A nanobody against an actinomycete tautomerase

The surface this nanobody covered on its target, a tautomerase from Actinomycetes, centred on a helix bearing glutamates alongside small and branched nonpolar side chains. Beside it lay a proline-containing loop and another loop carrying a tryptophan. Every structure and binding effect described here was calculated, and none was measured.

Target sequence: MPVFTIDVPHGVSPDAKRTMMKAITDALHEAWPIPDTRGWLREYSADNVSQDGRIDAEPVRPVCSLEAPELSSLEAKRTVVQKIESAITAAYAGLANTAEVLVLINHYPLADVGWHAALQSDNPEIVEAIAALNAPPTPHAPYEISS

Starting nanobody: EVQLVESGGGLVQPGGSLRLSCAASGRTYSIALMAWYRQAPGKGRELVAGIIFDRYIKYADSVKGRFTISRDNAKNTLYLQMNSLRPEDTAVYYCVASSNMGVTLDQLVDDPSAYWGQGTLVTVSS

The two are predicted to dock like this:
């Protein structure tokens, strides 16, 4: 269940928000094909944002923070970062400093995420499916399990 | 909302082959688990084969080596290739899908949030 938050200034239209939030969700689904992607948009006045300790000294630099399971592919992460930057740039052109978008990727262990009063690590089939996202190119049959 | 429609069932001789299809529509990108279940006359629904994220595949022991599950994400379609069919494979075959990552493929029958197709009948008889 990936979660993302976007810290940005006010001023973007509702349609631009819908387009951006969908584009970011689609980018996440390419890297983590996991349902229940939760997106949060946090809008600030310039008086509530600082850059190097200075308030309102330059256009706001957007930040996007991701919470998602481990993904070891640097290429997949580069693609996610590029698509998120592109989506934010398209929405906030002229409203923010879109040349300085920051994307943070925070990985969570499946033992540290709870849903339906259980840990995600409690489902061995989900553990195996998520592990397969990071499987090295080793000839090994993680996709078929007999008991 | 997800809607599932099965096709490809029919009458076949023992040793024959069929390919089942399940066309998914609606919010299909949210689906984590997909499976084929079957129900023989007078019996409960049982898992035949399932797939999670196109990364994890499970088969019932009774069909292993004869059946192949696959998914075409571009067409939003789940397939079951059934080879070396036996009379005991006679059943109504159901496509099932869920976004509930708290359940295993065997537990989908008890998941109230799972989506089910209407079923397609497979009859294996001389």
């Amino acid at each position: 269940m990936p979660v993302f938050t976007i810290d940005v200034p006010h001023g973007v239209s509702p349609d631009a928000k819908r387009t951006m939030m969908k584009a970011i969700t689609d980018a996440l689904h390419e890297a983590w094909p996991i349902p229940d992607t939760r997106g949060w948009l946090r809008e600030y006045s310039a008086d509530n944002v600082s850059q190097d300790g200075r308030i309102d000294a330059e256009p706001v630099r957007p930040v996007c923070s991701l919470e998602a399971p481990e993904l070891s592919s640097l290429e997949a992460k580069r693609t996610v970062v590029q698509k998120i930057e592109s989506a934010i740039t398209a929405a906030y052109a002229g409203l923010a400093n879109t040349a300085e978008v920051l994307v943070l990727i925070n990985h969570y262990p499946l033992a540290d995420v709870g849903w339906h009063a259980a840990l995600q690590s409690d489902n061995p089939e989900i553990v195996e499916a998520i592990a397969a996202l990071n499987a090295p190119p080793t000839p090994h049959a993680p996709y078929e399990i007999s008991s | 909302e997800v809607q599932l429609v099965e096709s490809g069932g029919g009458l076949v001789q023992p040793g024959g082959s069929l390919r089942l299809s399940c066309a998914a529509s609606g919010r299909t990108y949210s689906i984590a688990l997909m499976a084929w279940y079957r129900q023989a006359p007078g019996k409960g629904r049982e898992l035949v084969a399932g797939i999670i994220f196109d990364r994890y595949i499970k088969y019932a022991d009774s069909v292993k080596g004869r059946f192949t599950i696959s998914r075409d994400n571009a067409k939003n379609t789940l397939y079951l290739q059934m080879n070396s069919l036996r009379p005991e494979d006679t059943a109504v075959y159901y496509c099932v899908a869920s976004s509930n990552m708290g359940v295993t493929l065997d537990q989908l029958v008890d998941d109230p949030s799972a989506y089910w197709g209407q079923g397609t009948l497979v009859t294996v008889s001389s």

Numbering runs sequentially along each chain, not by an antibody scheme. In the starting model, CDR2 lay along the target helix from E125 to L133 and reached the loop at P33 and I34. CDR3 met I34, P35, W115, N123 and the start of the helix, while CDR1 touched H29 and P35. Each variant was made from the incumbent, the best design up to that point, and compared with it.

S30→W in CDR1, with Y59→K in CDR2, left the ranking essentially unchanged. The tryptophan rested against target H29 and P35, which the serine had only grazed, and the lysine replaced the tyrosine's contact with target E144 by a salt bridge. These plausible contacts brought no net predicted benefit, and the starting design remained the incumbent.

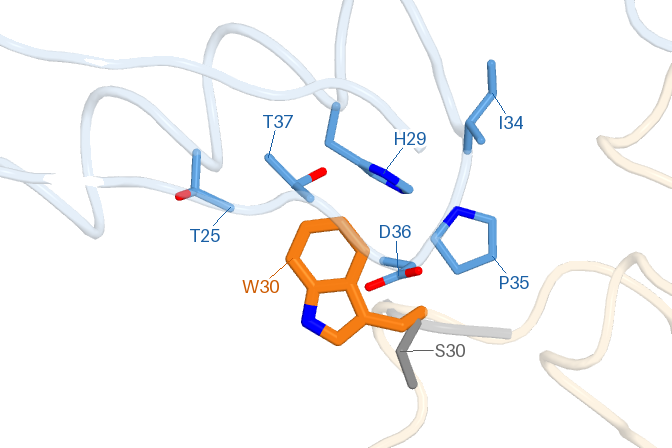
S30→W near H29, P35 and D36, with the old side chain in gray, the new one in orange and target residues in blue. Each close-up shows one of several predicted models, with close polar atoms joined by dashes; the discussion ignores those that don't recur across predictions.

The CDR2 pair I52→K and F53→D was strongly disfavored by the calculation. I52 had lain against target E125 and A129, and F53 against P33, I34, A129 and I130. The variant could not be placed reliably. Putting charges into this largely nonpolar patch probably cost too much in desolvation, though the two substitutions were not separated.

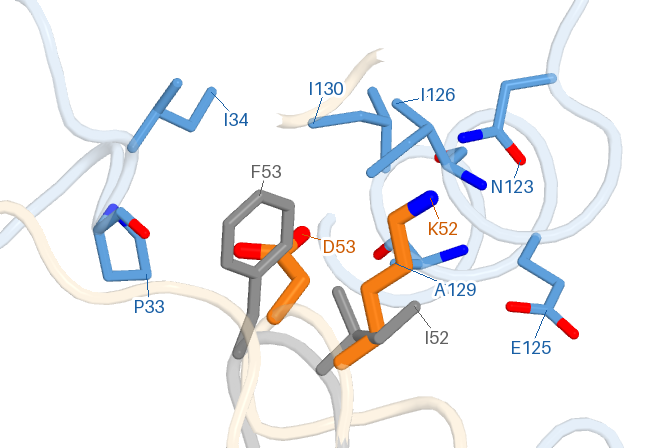
I52→K and F53→D laid onto the earlier design's pose, near target P33, I34, E125, A129 and I130.

G102→S in CDR3 ranked higher and became the incumbent. The glycine had only brushed target W115 and N123, whereas the serine hydrogen-bonded to the backbone of W115, perhaps steadying the loop. Elsewhere, binder I52, F53 and R55 gained contacts with target I126, P35 and A129 respectively, while binder Y29 let go of H29 and S99 of P35.

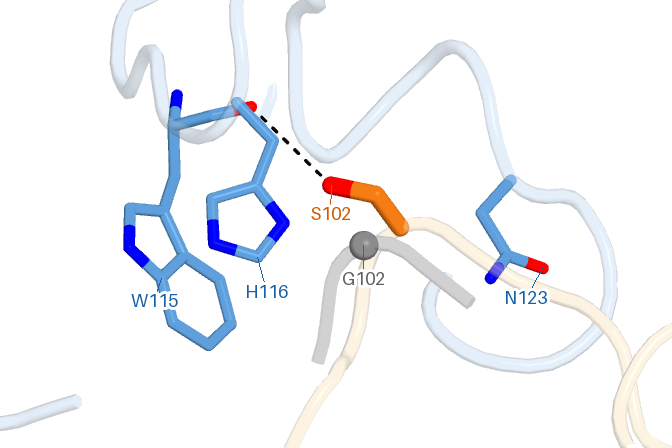
G102→S beside target W115, H116 and N123.

Combining N100→Q and L105→Q in CDR3 gave a far poorer predicted binder. N100 had hydrogen-bonded to target H116, and L105 had leaned on E125 while hydrogen-bonding to it through the backbone. No dependable binding geometry emerged for the variant. A longer amide at 100 may have spoiled the fit, or a polar group may have been a poor replacement for leucine.

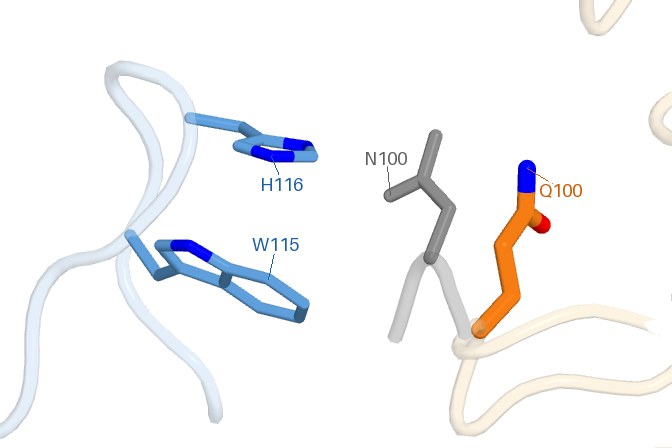
N100→Q laid onto the earlier design's pose, with target W115 and H116.

With D54→F in CDR2, the modelled interaction got weaker. The aspartate had no consistent partner on the target, and the phenylalanine only skimmed P33. Binder N100 gained contact with target W115, but R55 lost its contact with A129. In this pose the ring apparently found too little surface to bury itself against.

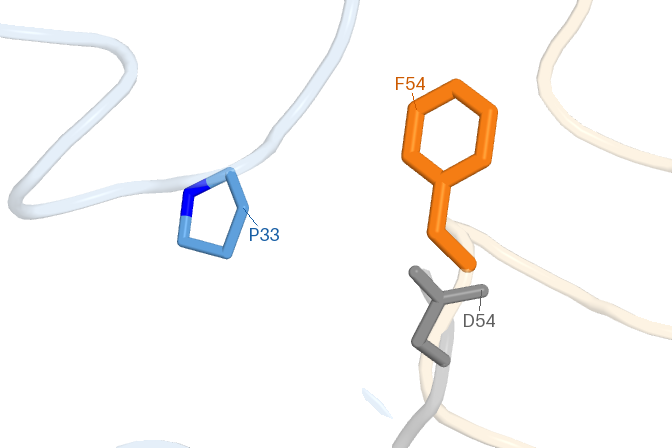
D54→F next to target P33.

F53→M and Y56→I, both in CDR2, together ranked far lower. F53 had spanned target I34, P35, A129 and I130, and Y56 had covered E125, E128 and A129. The variant's placement was uncertain. Both replacements were hydrophobic, which suggests that aromatic size or shape mattered at one or both positions.

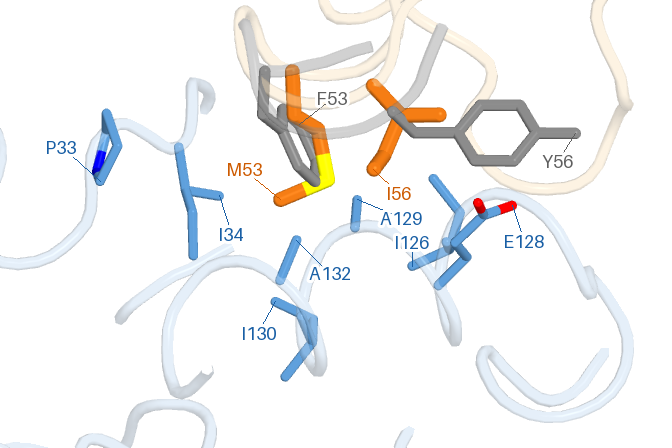
F53→M and Y56→I among target I34, E128, A129 and I130.

Y56→R in CDR2 plus T104→Q in CDR3 was predicted to be very harmful. Both original residues had touched target E125, with the tyrosine extending over E128 and A129. Arginine might seem a natural partner for those glutamates, but the model found no convincing arrangement, leaving the cause unresolved between the two substitutions.

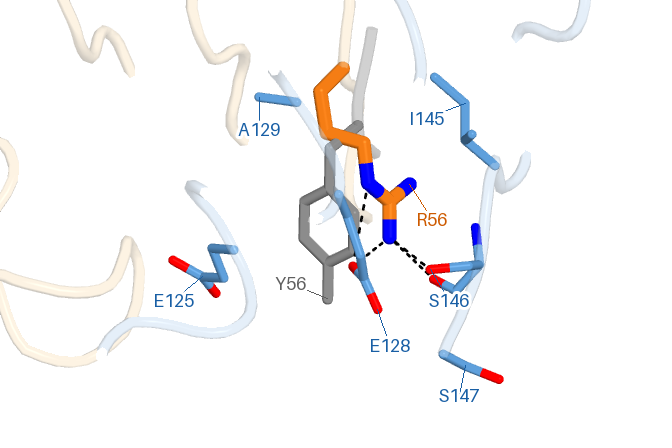
Y56→R near target E125, E128 and A129.

Y29→N in CDR1 was predicted to be harmless, though no improvement, and was not kept. Either side chain made only glancing contact with target P35 and D36, as expected of a position at the rim. Binder N100 lost its hydrogen bond to target H116 without evident penalty.

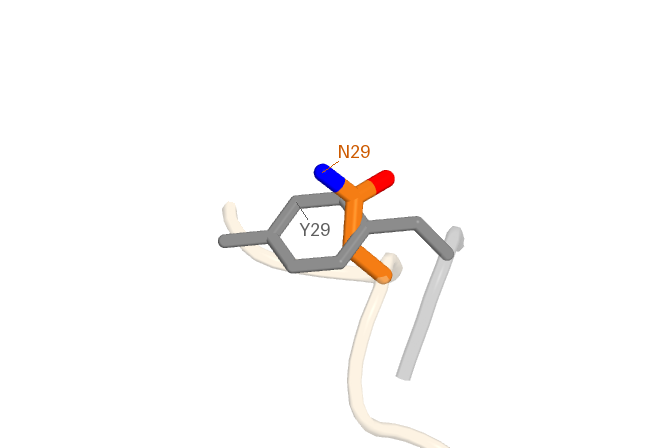
Y29→N, with no target residue close enough to be drawn.

The calculation favored R55→F in CDR2 together with S99→R in CDR3, and both were carried forward. R55 had lain along target A129, A132 and L133; the phenylalanine touched P33, A129 and L133, linking nonpolar surfaces on the loop and helix. Position 99 stayed at the fringe of target W115. The contacts thus point to F55, although this pair cannot establish its share.

The neighbours rearranged too. Binder D54 now hydrogen-bonded to target H29 and made a backbone-to-backbone hydrogen bond with P33, while binder A32, I52 and F53 gave up contacts with P35, I126 and A129 respectively.

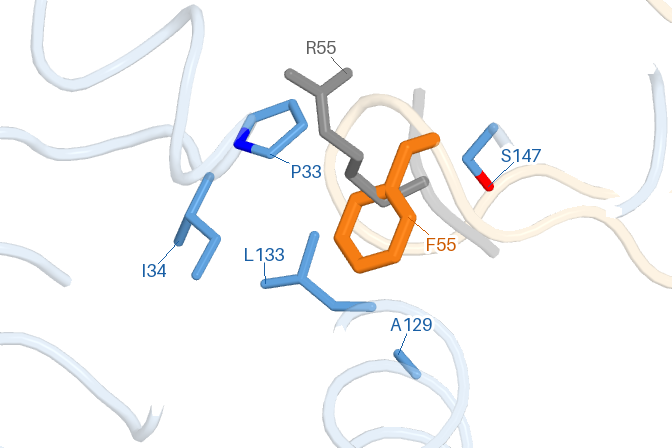
R55→F with the old binder laid onto the new pose, near target P33, A129 and L133.

F55→H ranked lower. The histidine hydrogen-bonded to the backbone of target A129 and sat against A129, A132 and L133, but no longer reached P33. Binder D54 lost its hold on target H29, and F53 shifted from I126 toward A129 and I130. The new polar bond seemingly could not make up for a nonpolar ring spanning loop and helix.

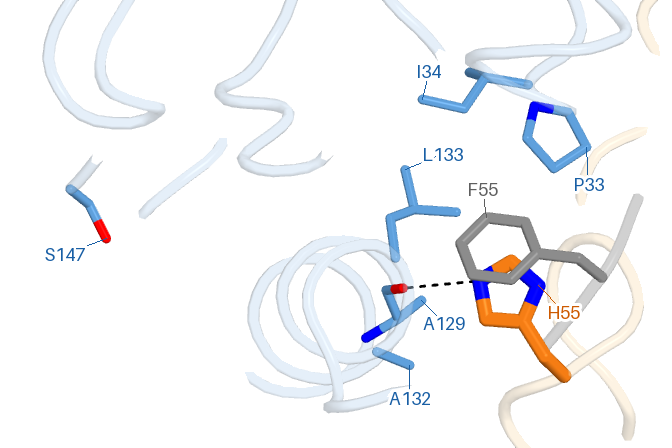
F55→H among target P33, A129, A132 and L133.

D54→F, tried again on the current incumbent, gave a better predicted binder and was kept. The phenylalanine sacrificed the hydrogen bond to target H29 but preserved the backbone bond to P33, and spread across H29, P33, I34 and P35. Binder F53 also regained target A129. The same substitution had been disfavored before R55→F and S99→R. That pair had probably brought position 54 close enough to the target loop for a ring to be buried there.

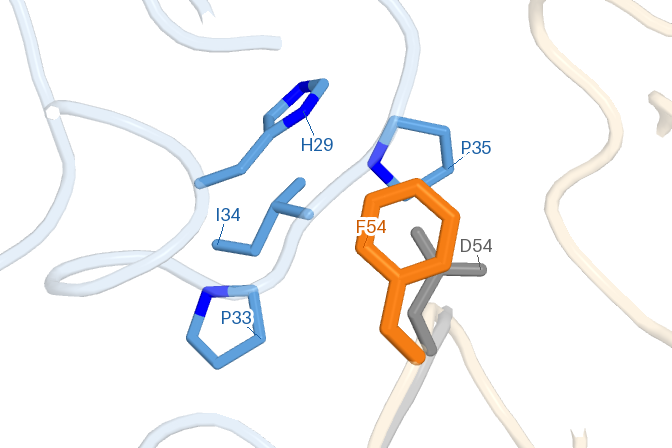
D54→F beside target H29, P33, I34 and P35.

F55→S weakened the modelled interaction. The serine still touched target P33, but the phenylalanine's contacts with A129 and L133 were gone. Histidine had kept the helix and lost the loop, and serine did the reverse, supporting the idea that this position did best when it reached both.

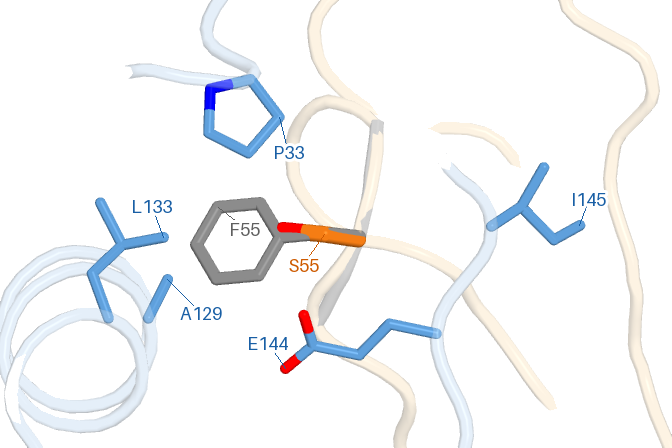
F55→S with target P33, A129 and L133.

Y56→K was disfavored by the calculation. In the incumbent, the tyrosine hydrogen-bonded to target E128 and lay over E128, A129 and A132. Lysine retained only A129 and formed no salt bridge, while binder D106 came near the like charge of target E125. This stretch of helix appeared to suit a broad ring with a hydroxyl better than a flexible cation.

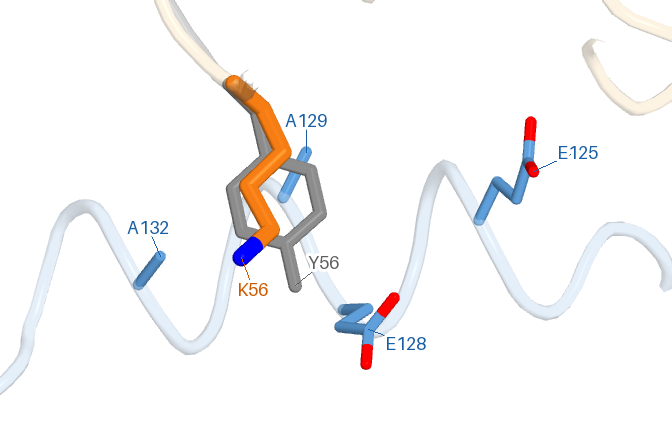
Y56→K near target E125, E128, A129 and A132.

F54→E with the reversion S102→G produced a poorer predicted binder. Much like the earlier aspartate, glutamate hydrogen-bonded to target H29 and held the backbone bond to P33, but it lacked the ring's packing against P33, I34 and P35. Binder M101 also lost target I126. S102 no longer had its hydrogen bond to W115 in the incumbent, and both it and glycine made only marginal contact, so the missing ring is the likelier, though unproven, cause.

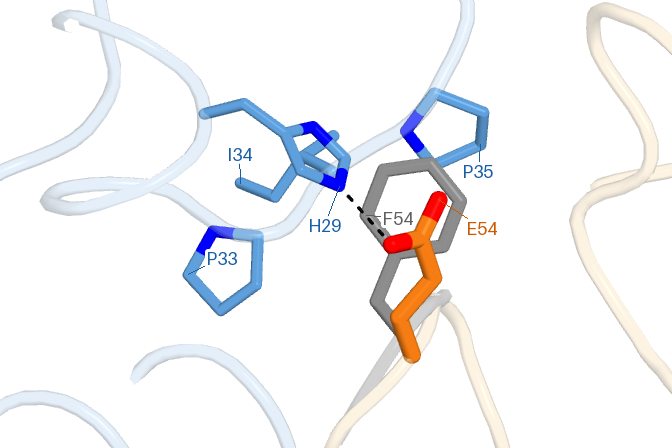
F54→E beside target H29, P33, I34 and P35.

Y56→H and K58→R, both in CDR2, were jointly predicted to be harmful. Histidine stayed against target E128 and A129 but lost the hydrogen bond to E128 and the contact with A132. Arginine preserved the lysine's salt bridges to E125 and E128 without its close packing against E125, and binder D106 again approached that glutamate. Either change could have loosened the fit.

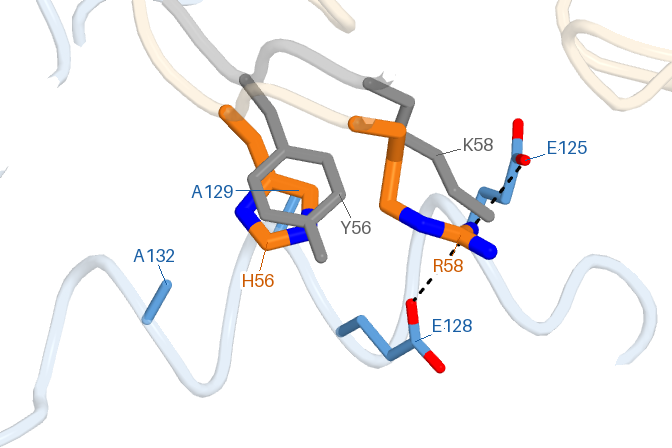
Y56→H and K58→R with target E125, E128, A129 and A132.

M101→F in CDR3 ranked about level with the incumbent and was not adopted. Both side chains contacted target M1 and W115, and the backbone hydrogen bond to N123 persisted. The ring exchanged I126 for Q120, while binder F53 picked up M1 and S102 picked up W115. The site seemed to accept either bulky nonpolar residue.

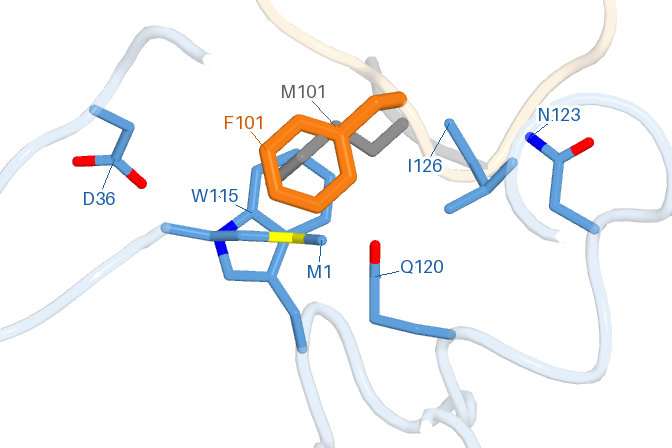
M101→F among target M1, W115, Q120, N123 and I126.

The best design overall carried D54→F, R55→F, S99→R and G102→S. It ranked far higher than the starting nanobody, and its interface was predicted with confidence.

Final sequence: EVQLVESGGGLVQPGGSLRLSCAASGRTYSIALMAWYRQAPGKGRELVAGIIFFFYIKYADSVKGRFTISRDNAKNTLYLQMNSLRPEDTAVYYCVASRNMSVTLDQLVDDPSAYWGQGTLVTVSS

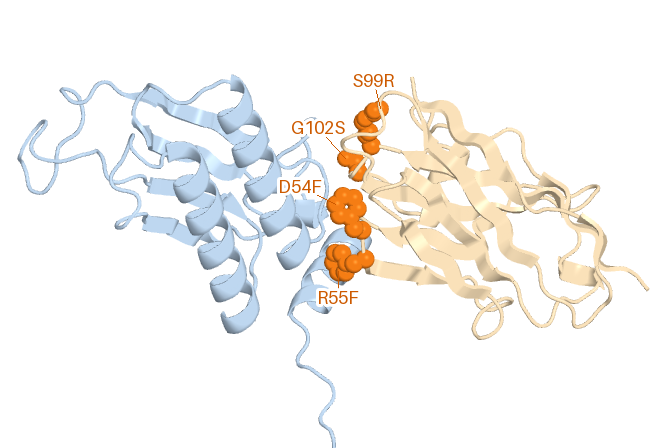
The whole final complex, with the target in pale blue, the binder in pale orange and the side chains that differ from the start as orange spheres.

Against this target, the predictions favor a run of aromatic residues in CDR2. Binder F53 and F55 bridge the target's P33 to P35 loop and the nonpolar face of its helix, while F54 covers H29 and that loop, a benefit seen only with F55 and R99 present. The acidic side of the helix is served by tyrosine at 56, which hydrogen-bonds to E128, and lysine at 58, which pairs with E125 and E128. In CDR3, the models favor a bulky nonpolar residue at 101, serine at 102 at least in the background where it was tested alone, and a backbone placed to hydrogen-bond with target N123 and E125. The CDR1 changes tried made little difference.

The predictions argue against charging 52 and 53 together, placing small or polar residues at 55, replacing Y56, or putting glutamine at both 100 and 105. An added hydrogen bond or a promising charge did not make up for lost aromatic packing, and a substitution disfavored in one pose can deserve another look once its neighbours have changed.